The target is a Cupin 2 conserved barrel domain-containing protein.

Target sequence: MDKTITLTTISNDGKGKSYFDQRHFPTDEKGGMWLTDRINALNFRLRSSLPGYKTEFHVAGDPTLIIIQQGTLRITLNDGAQKDFVSGDMFIAEDFLDKAINFNNEIHGHKAEVIGKQSLKAVHIKLSEISA

Starting minibinder: DLEKLLAGNPAGASLYRQYAEARRVSAAVGKKDHQEQRQEYFEKMEALMRQIAAASGAAQEKLEIKLQGLIDQYEGQFQDQDERELERLLRQQ

Predicted structure:
Amino acid sequence: MDKTITLTTISNDGKGKSYFDQRHFPTDEKGGMWLTDRINALNFRLRSSLPGYKTEFHVAGDPTLIIIQQGTLRITLNDGAQKDFVSGDMFIAEDFLDKAINFNNEIHGHKAEVIGKQSLKAVHIKLSEISA
Amino acid sequence: DLEKLLAGNPAGASLYRQYAEARRVSAAVGKKDHQEQRQEYFEKMEALMRQIAAASGAAQEKLEIKLQGLIDQYEGQFQDQDERELERLLRQQ
């Protein structure tokens, strides 16, 4: 059995255009635990958002691990691709904008919406640069 | 005067304070990257605050949600990094 933890990401094509992808984190076994290498975090925040919360298209500033504790967060990419994240799901937003590229609302980024009747509760963890 | 326009609305006053903090941090850190996009965000926030002041009921609530989203977008793209830089500068004193 492959002992890899896989997370969904919002990544970019090098020009800020967002797409869904995956990061694979290999693990080592330690006494019945399967652990990734340590991943450095800058800080984290606890989030609560009411039903109907939504954004316009935007890009990530830092890589951010988002862990959904309650509710449903819908992510829509500028090309129309869409995923819903629910309790127990987590993903990394890392579709940052290069300093040389001006944001274009018709091409770049993702938008987020809290759907359903429950408030969204989540943890946002800002990550340092992540090794491949 | 956006502060005065929103002062009688607790949700609006809270949003104004978040906007004002974003501006304060940006000015304090002195970073100049993406200045056009940063200014565009602030102009959109200011426009939404004027719309909120002129609205009521459900229409006002929808505008408040939209402004909160815009503030959160700016925070994630720029303000979080600015705040870390400001903290770094304070430690150098």

Every structure and every effect on binding described here is a computer prediction rather than a measurement.

When the binder's D at position 72 is changed to N, the predicted complex is far weaker. In the starting design, D72 sits on helix 4, where it rests against the target's Y53 and hydrogen bonds to it. Asparagine is nearly the same size, yet the mutant has no reliable placement on the target. This suggests that the charged carboxylate, a better hydrogen bond acceptor than an amide, matters here, and D72 stays.

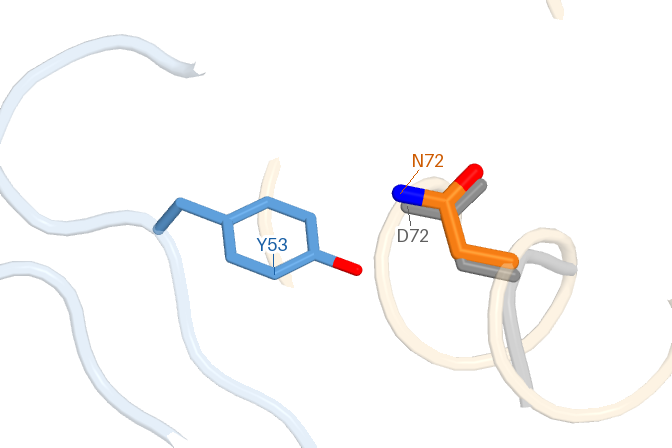
D to N at position 72, overlaid on the earlier pose, with the old side chain in gray, the new one in orange and the target's Y53 in blue. Dashes in these pictures mark polar contacts in a single prediction; some don't hold up in repeat predictions, and the text doesn't count them.

Swapping E to S at position 75 is expected to leave a weaker binder. E75, also on helix 4, forms a salt bridge with the target's R45, while the short, neutral serine finds no lasting partner. The binder shifts, gaining contacts with the target's loop from K99 to I101 but losing the hold of its D72 on the target's Y53. The change is dropped.

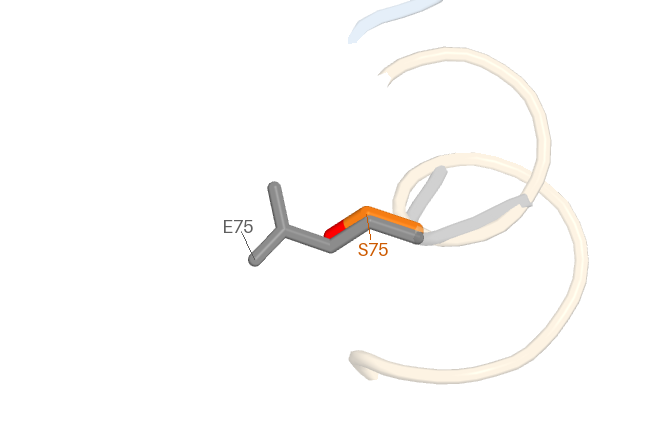
E to S at position 75, with the old binder overlaid on the new pose and no target residue near enough to draw.

Owing to a change of Q to W at position 77, the modelled complex weakens. The glutamine on helix 4 lies against the target's V59, whereas tryptophan reaches L97, K99 and F103 instead. Meanwhile, the binder's D72 and Q73 lose their packing against the target's Y53 and T55. The new contacts apparently do not pay for the old ones, so Q77 remains.

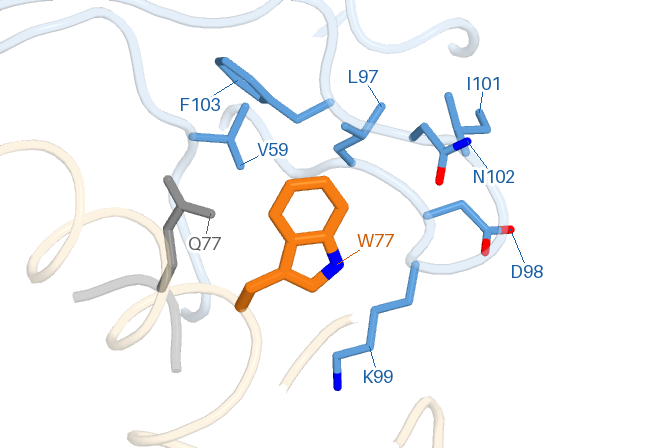
Q to W at position 77, with target residues including V59, L97, K99 and F103.

The thing to know about Q to F at position 77 is that it weakens the predicted interaction. Phenylalanine keeps the target's V59 and adds H58 and F103, but the binder moves, and the same packing on the target's Y53 and T55 disappears. Both aromatic rings seem to fit here only at their neighbours' expense. The starting sequence is still the best design so far.

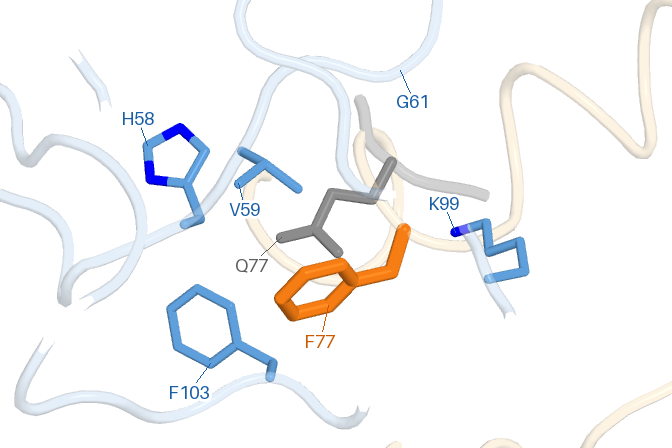
Q to F at position 77, among the target's H58, V59, G61, K99 and F103.

When G to F at position 69 is introduced, the computed complex is weaker. This helix 4 glycine only grazes the target's Y53, K54 and T55. Phenylalanine lies against T55, E56 and H58, but the binder shifts and its D72 loses both the hydrogen bond and the packing with the target's Y53. The ring is probably too large for the space, and it is not kept.

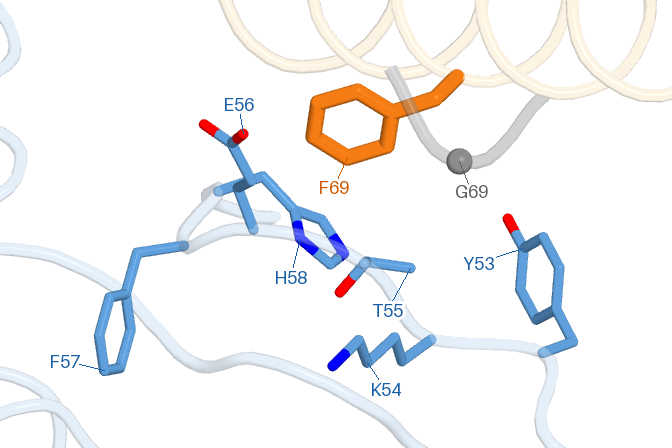
G to F at position 69, beside the target's loop from Y53 to H58.

Swapping in D to E at position 80 and R to G at position 84 gives a far weaker predicted binder. On helix 4, D80 forms a salt bridge with the target's K126, and R84 pairs with the target's D62 while leaning on L42. The mutant cannot be placed with confidence and is set aside. Glycine removes a charged side chain and may loosen the helix, but the longer acid could share the blame.

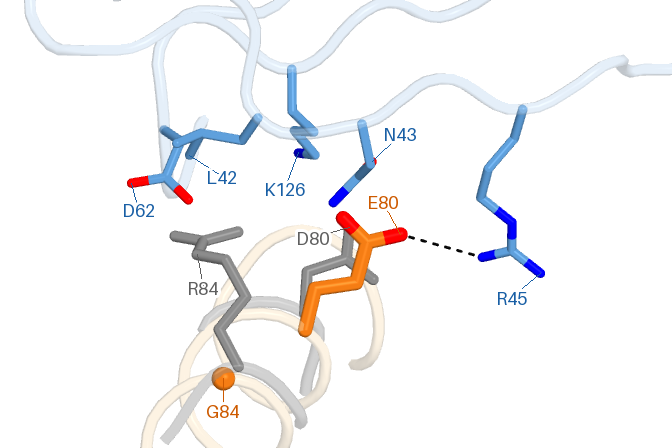
D to E at position 80 and R to G at position 84, with the target's L42, N43, R45, D62 and K126.

With G to K at position 69 and D to W at position 80, the modelled complex weakens sharply. A long, charged side chain replaces the glycine beside the target's Y53 and T55, and a bulky ring replaces the acid that pairs with the target's K126. Either could explain why no convincing binding arrangement emerges, and neither is carried forward.

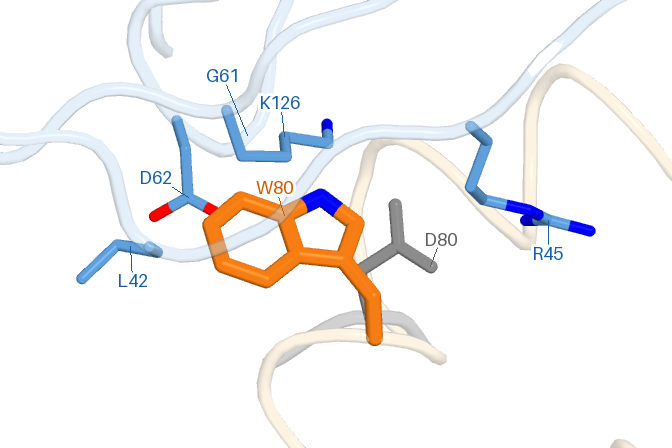
D to W at position 80, overlaid on the earlier pose near the target's L42, R45, G61, D62 and K126.

What matters about Q to H at position 73 is that it greatly weakens the predicted interaction. Q73 on helix 4 nestles against the target's T55, E56 and H58 and hydrogen bonds to the backbone of E56. Histidine's rigid ring may be unable to reproduce that fit, although the mutant's placement is too uncertain to tell. The change is discarded.

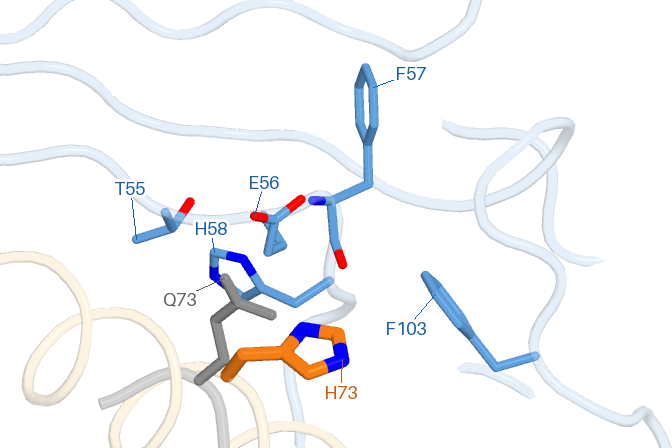
Q to H at position 73, with the target's T55, E56, F57, H58 and F103.

When G to A at position 69 is introduced, the predicted complex is tighter. Where glycine hardly reaches the target, alanine's methyl group settles against Y53 and T55, and the binder's I65 gains a contact with the target's L50. Alanine probably fills a small gap without the displacement that phenylalanine causes, and it also favors a helix more than glycine does. This mutant becomes the best design so far.

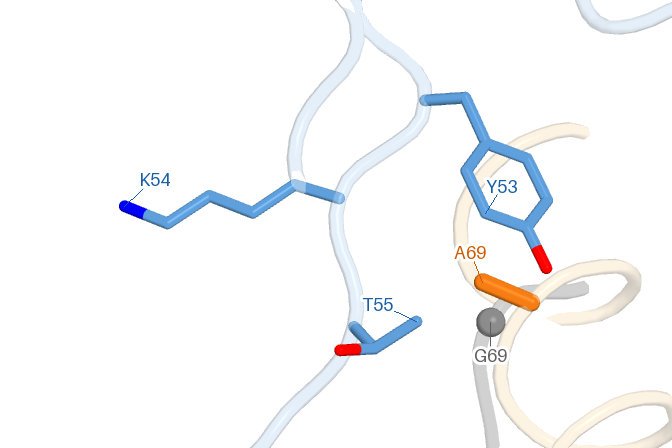
G to A at position 69, next to the target's Y53, K54 and T55.

Adding Y to R at position 41 and Q to K at position 77 to that design is expected to leave a much weaker binder. Y41 on helix 3 only brushes the target's H58, while Q77 rests on the target's V59. With two new positive charges, the binder finds no dependable position. The effects of the two changes cannot be separated, and both are dropped.

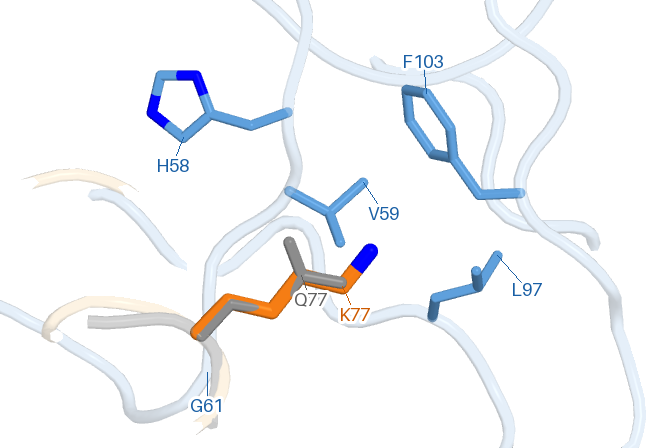
Q to K at position 77, overlaid on the earlier pose with the target's H58, V59, G61, L97 and F103.

Owing to L to F at position 2 and Q to E at position 73, the computed complex strengthens. Position 2, on helix 1, has no consistent contact with the target before or after. Glutamate, unlike histidine, has glutamine's shape, and it keeps the packing on the target's T55, E56 and H58 and the hydrogen bond to the E56 backbone. The binder's H34 also picks up a hydrogen bond to the backbone of the target's K99. Neither change can be credited alone, and both join A69 in the best design so far.

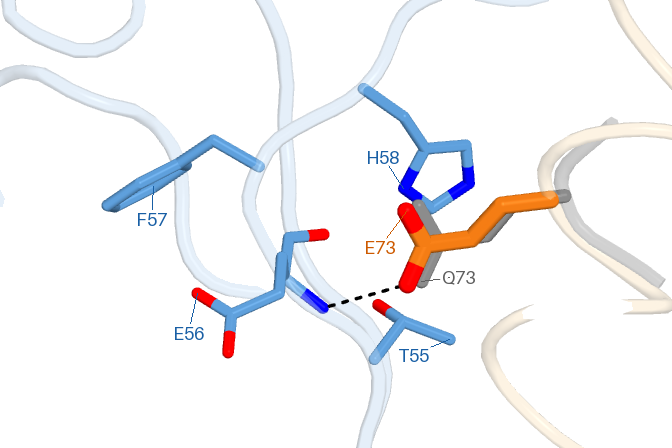
Q to E at position 73, against the target's T55, E56, F57 and H58.

The thing to know about Q to P at position 81 is that it severely weakens the modelled interaction. Q81 hydrogen bonds to the backbone of the target's G61. Proline cannot offer that bond and is likely to distort helix 4, which carries most of the interface. The mutant has no trustworthy bound structure, so Q81 stays.

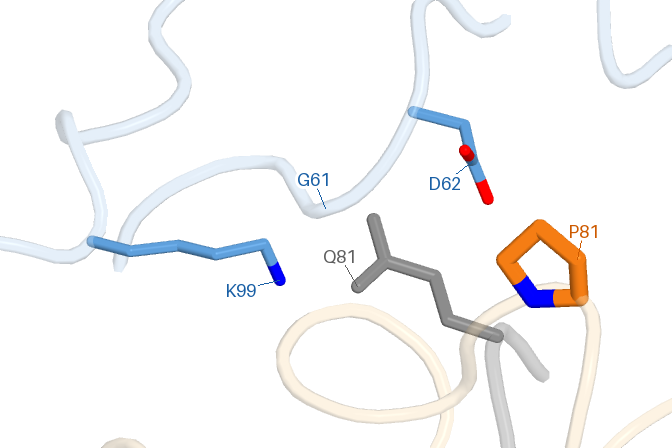
Q to P at position 81, overlaid on the earlier pose by the target's G61, D62 and K99.

When I to W at position 65 is introduced, the predicted complex is far weaker. I65 on helix 4 sits against the target's L50 and Y53, and tryptophan keeps both while adding G52. These contacts do not explain so large a loss, though the ring may be too bulky to sit comfortably. Isoleucine is retained.

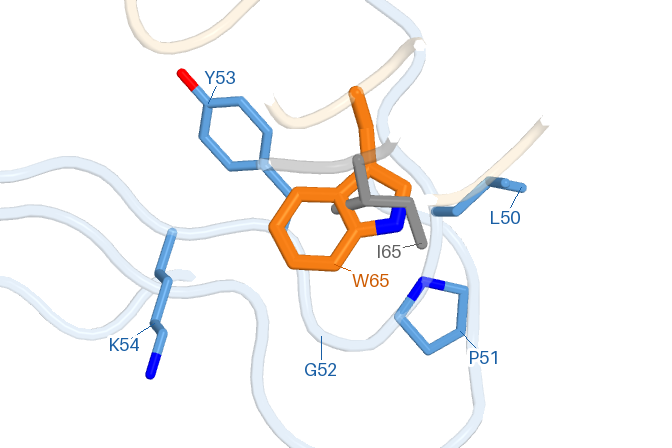
I to W at position 65, along the target's loop from L50 to K54.

Swapping Q to P at position 35 is predicted to make a stronger binder. Neither residue makes a lasting contact with the target, so the gain has no direct explanation at the interface. Position 35 lies at the start of helix 3, where proline is often well tolerated, and it might steady the adjoining binder loop that holds H34. This mutant is now the best design so far.

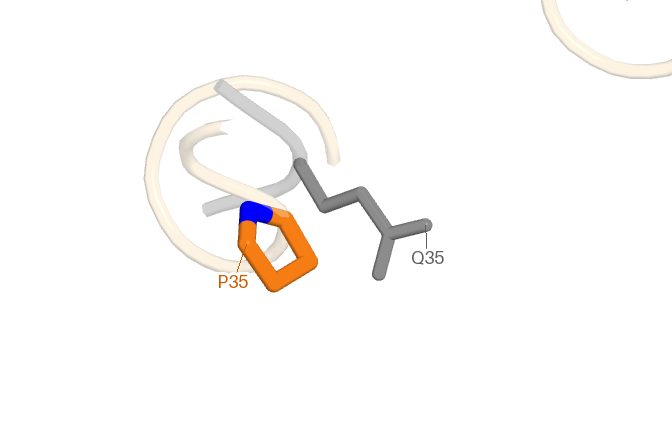
Q to P at position 35, with no target residue near enough to draw.

With A to W at position 69 and R to W at position 84, the modelled complex weakens greatly. The binder gives up both the small side chain that fits against the target's Y53 and T55 and the charge that pairs with the target's D62, and it can no longer be placed reliably. Crowding at position 69 would agree with the phenylalanine mutant, but either change could be responsible. Neither is kept.

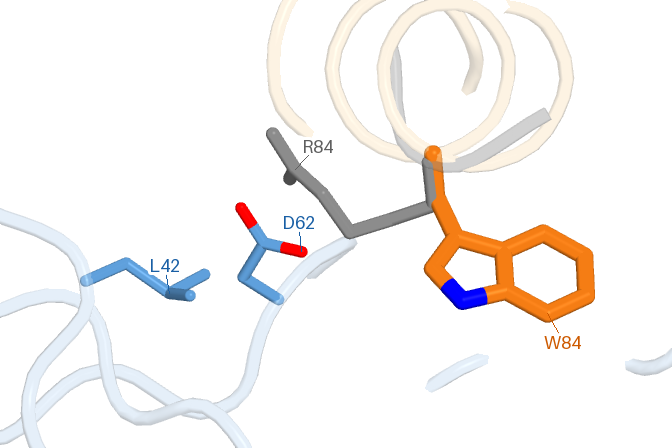
R to W at position 84, overlaid on the earlier pose with the target's L42 and D62.

The point about H to Q at position 34 is that it leaves the predicted interaction about the same. From its loop, H34 hydrogen bonds to the target's N102 and to the backbone at K99 and I101. Glutamine keeps histidine's packing against N102 but bonds to the backbone of the target's F103 instead. One polar arrangement seems to substitute for another, and with nothing gained, H34 stays.

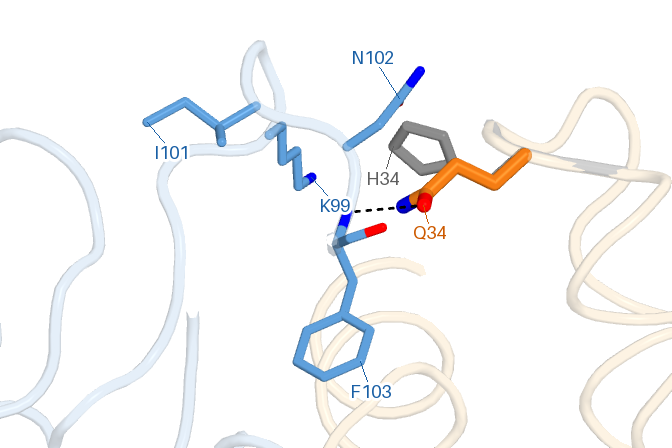
H to Q at position 34, with the target's K99, I101, N102 and F103.

When R to I at position 84 is introduced, the computed complex is weaker. Isoleucine loses arginine's packing on the target's L42 and only skims D62, with no salt bridge. The binder's E75 also loses a salt bridge to the target's K126, and its D80 a hydrogen bond to the D62 backbone, although its Q81 gains one to the target's G61. This single change suggests that arginine's reach and charge matter, and R84 remains.

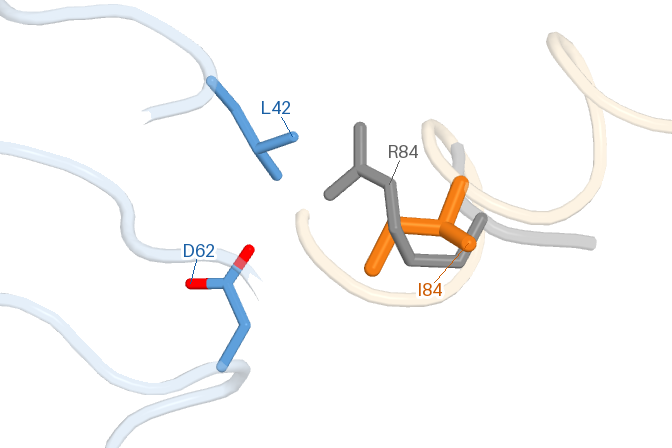
R to I at position 84, beside the target's L42 and D62.

Swapping in E to K at position 40 and E to Q at position 61 is expected to leave about as good a binder. Position 40 on helix 3 has no stable target contact with either residue. At position 61 on helix 4, glutamine lies against the target's L50 just as glutamate does, a contact that presumably needs no charge. The pair is not adopted.

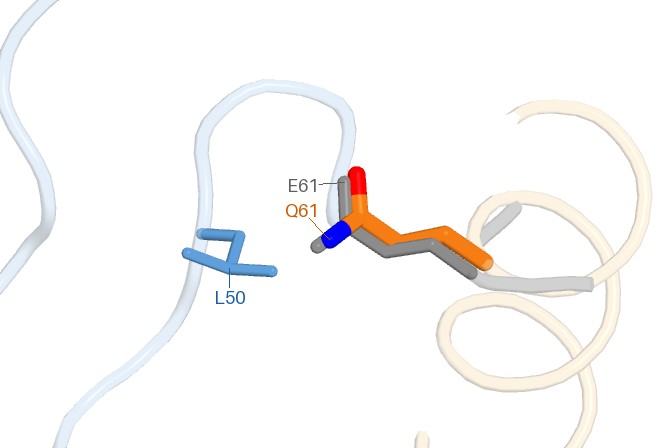
E to Q at position 61, next to the target's L50.

The best design overall carries L to F at position 2, Q to P at position 35, G to A at position 69 and Q to E at position 73. It is predicted to bind far better than the start, with a confidently modelled interface.

Final sequence: DFEKLLAGNPAGASLYRQYAEARRVSAAVGKKDHPEQRQEYFEKMEALMRQIAAASGAAQEKLEIKLQALIDEYEGQFQDQDERELERLLRQQ

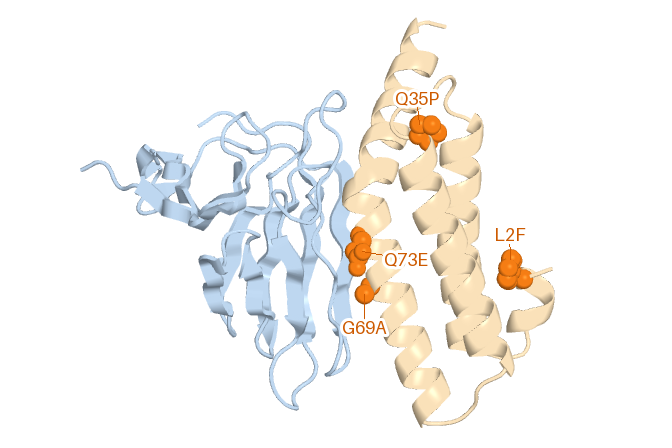
The whole final complex, with the target in pale blue, the binder in pale orange and the side chains that differ from the start as orange spheres.

For this target, the predictions favor an unbroken helix laid along the target's loop residues from L50 to D62. Near the target's L50, Y53 and T55, they favor modest hydrophobic side chains on the binder, isoleucine at 65 and alanine at 69, followed by aspartate at 72 to hydrogen bond with Y53. Binder position 73 suits the shape of glutamate or glutamine, and 77 does best with glutamine among the residues tried. The binder's G76, never varied, makes a backbone hydrogen bond with the target's G61.

Further along, the predictions favor matched charges: acids at binder positions 75 and 80 for the target's R45 and K126, and arginine at 84 for its D62. Away from that helix, histidine or glutamine at 34 serves the target's loop around N102, and proline is favored next door at 35. The things to avoid are large aromatic rings at 65, 69 and 77, histidine at 73, proline within helix 4, and loss of the charged side chains at 72, 75 or 84. Extra contacts are a poor trade in these models when they pull the binder away from the target's Y53 and T55.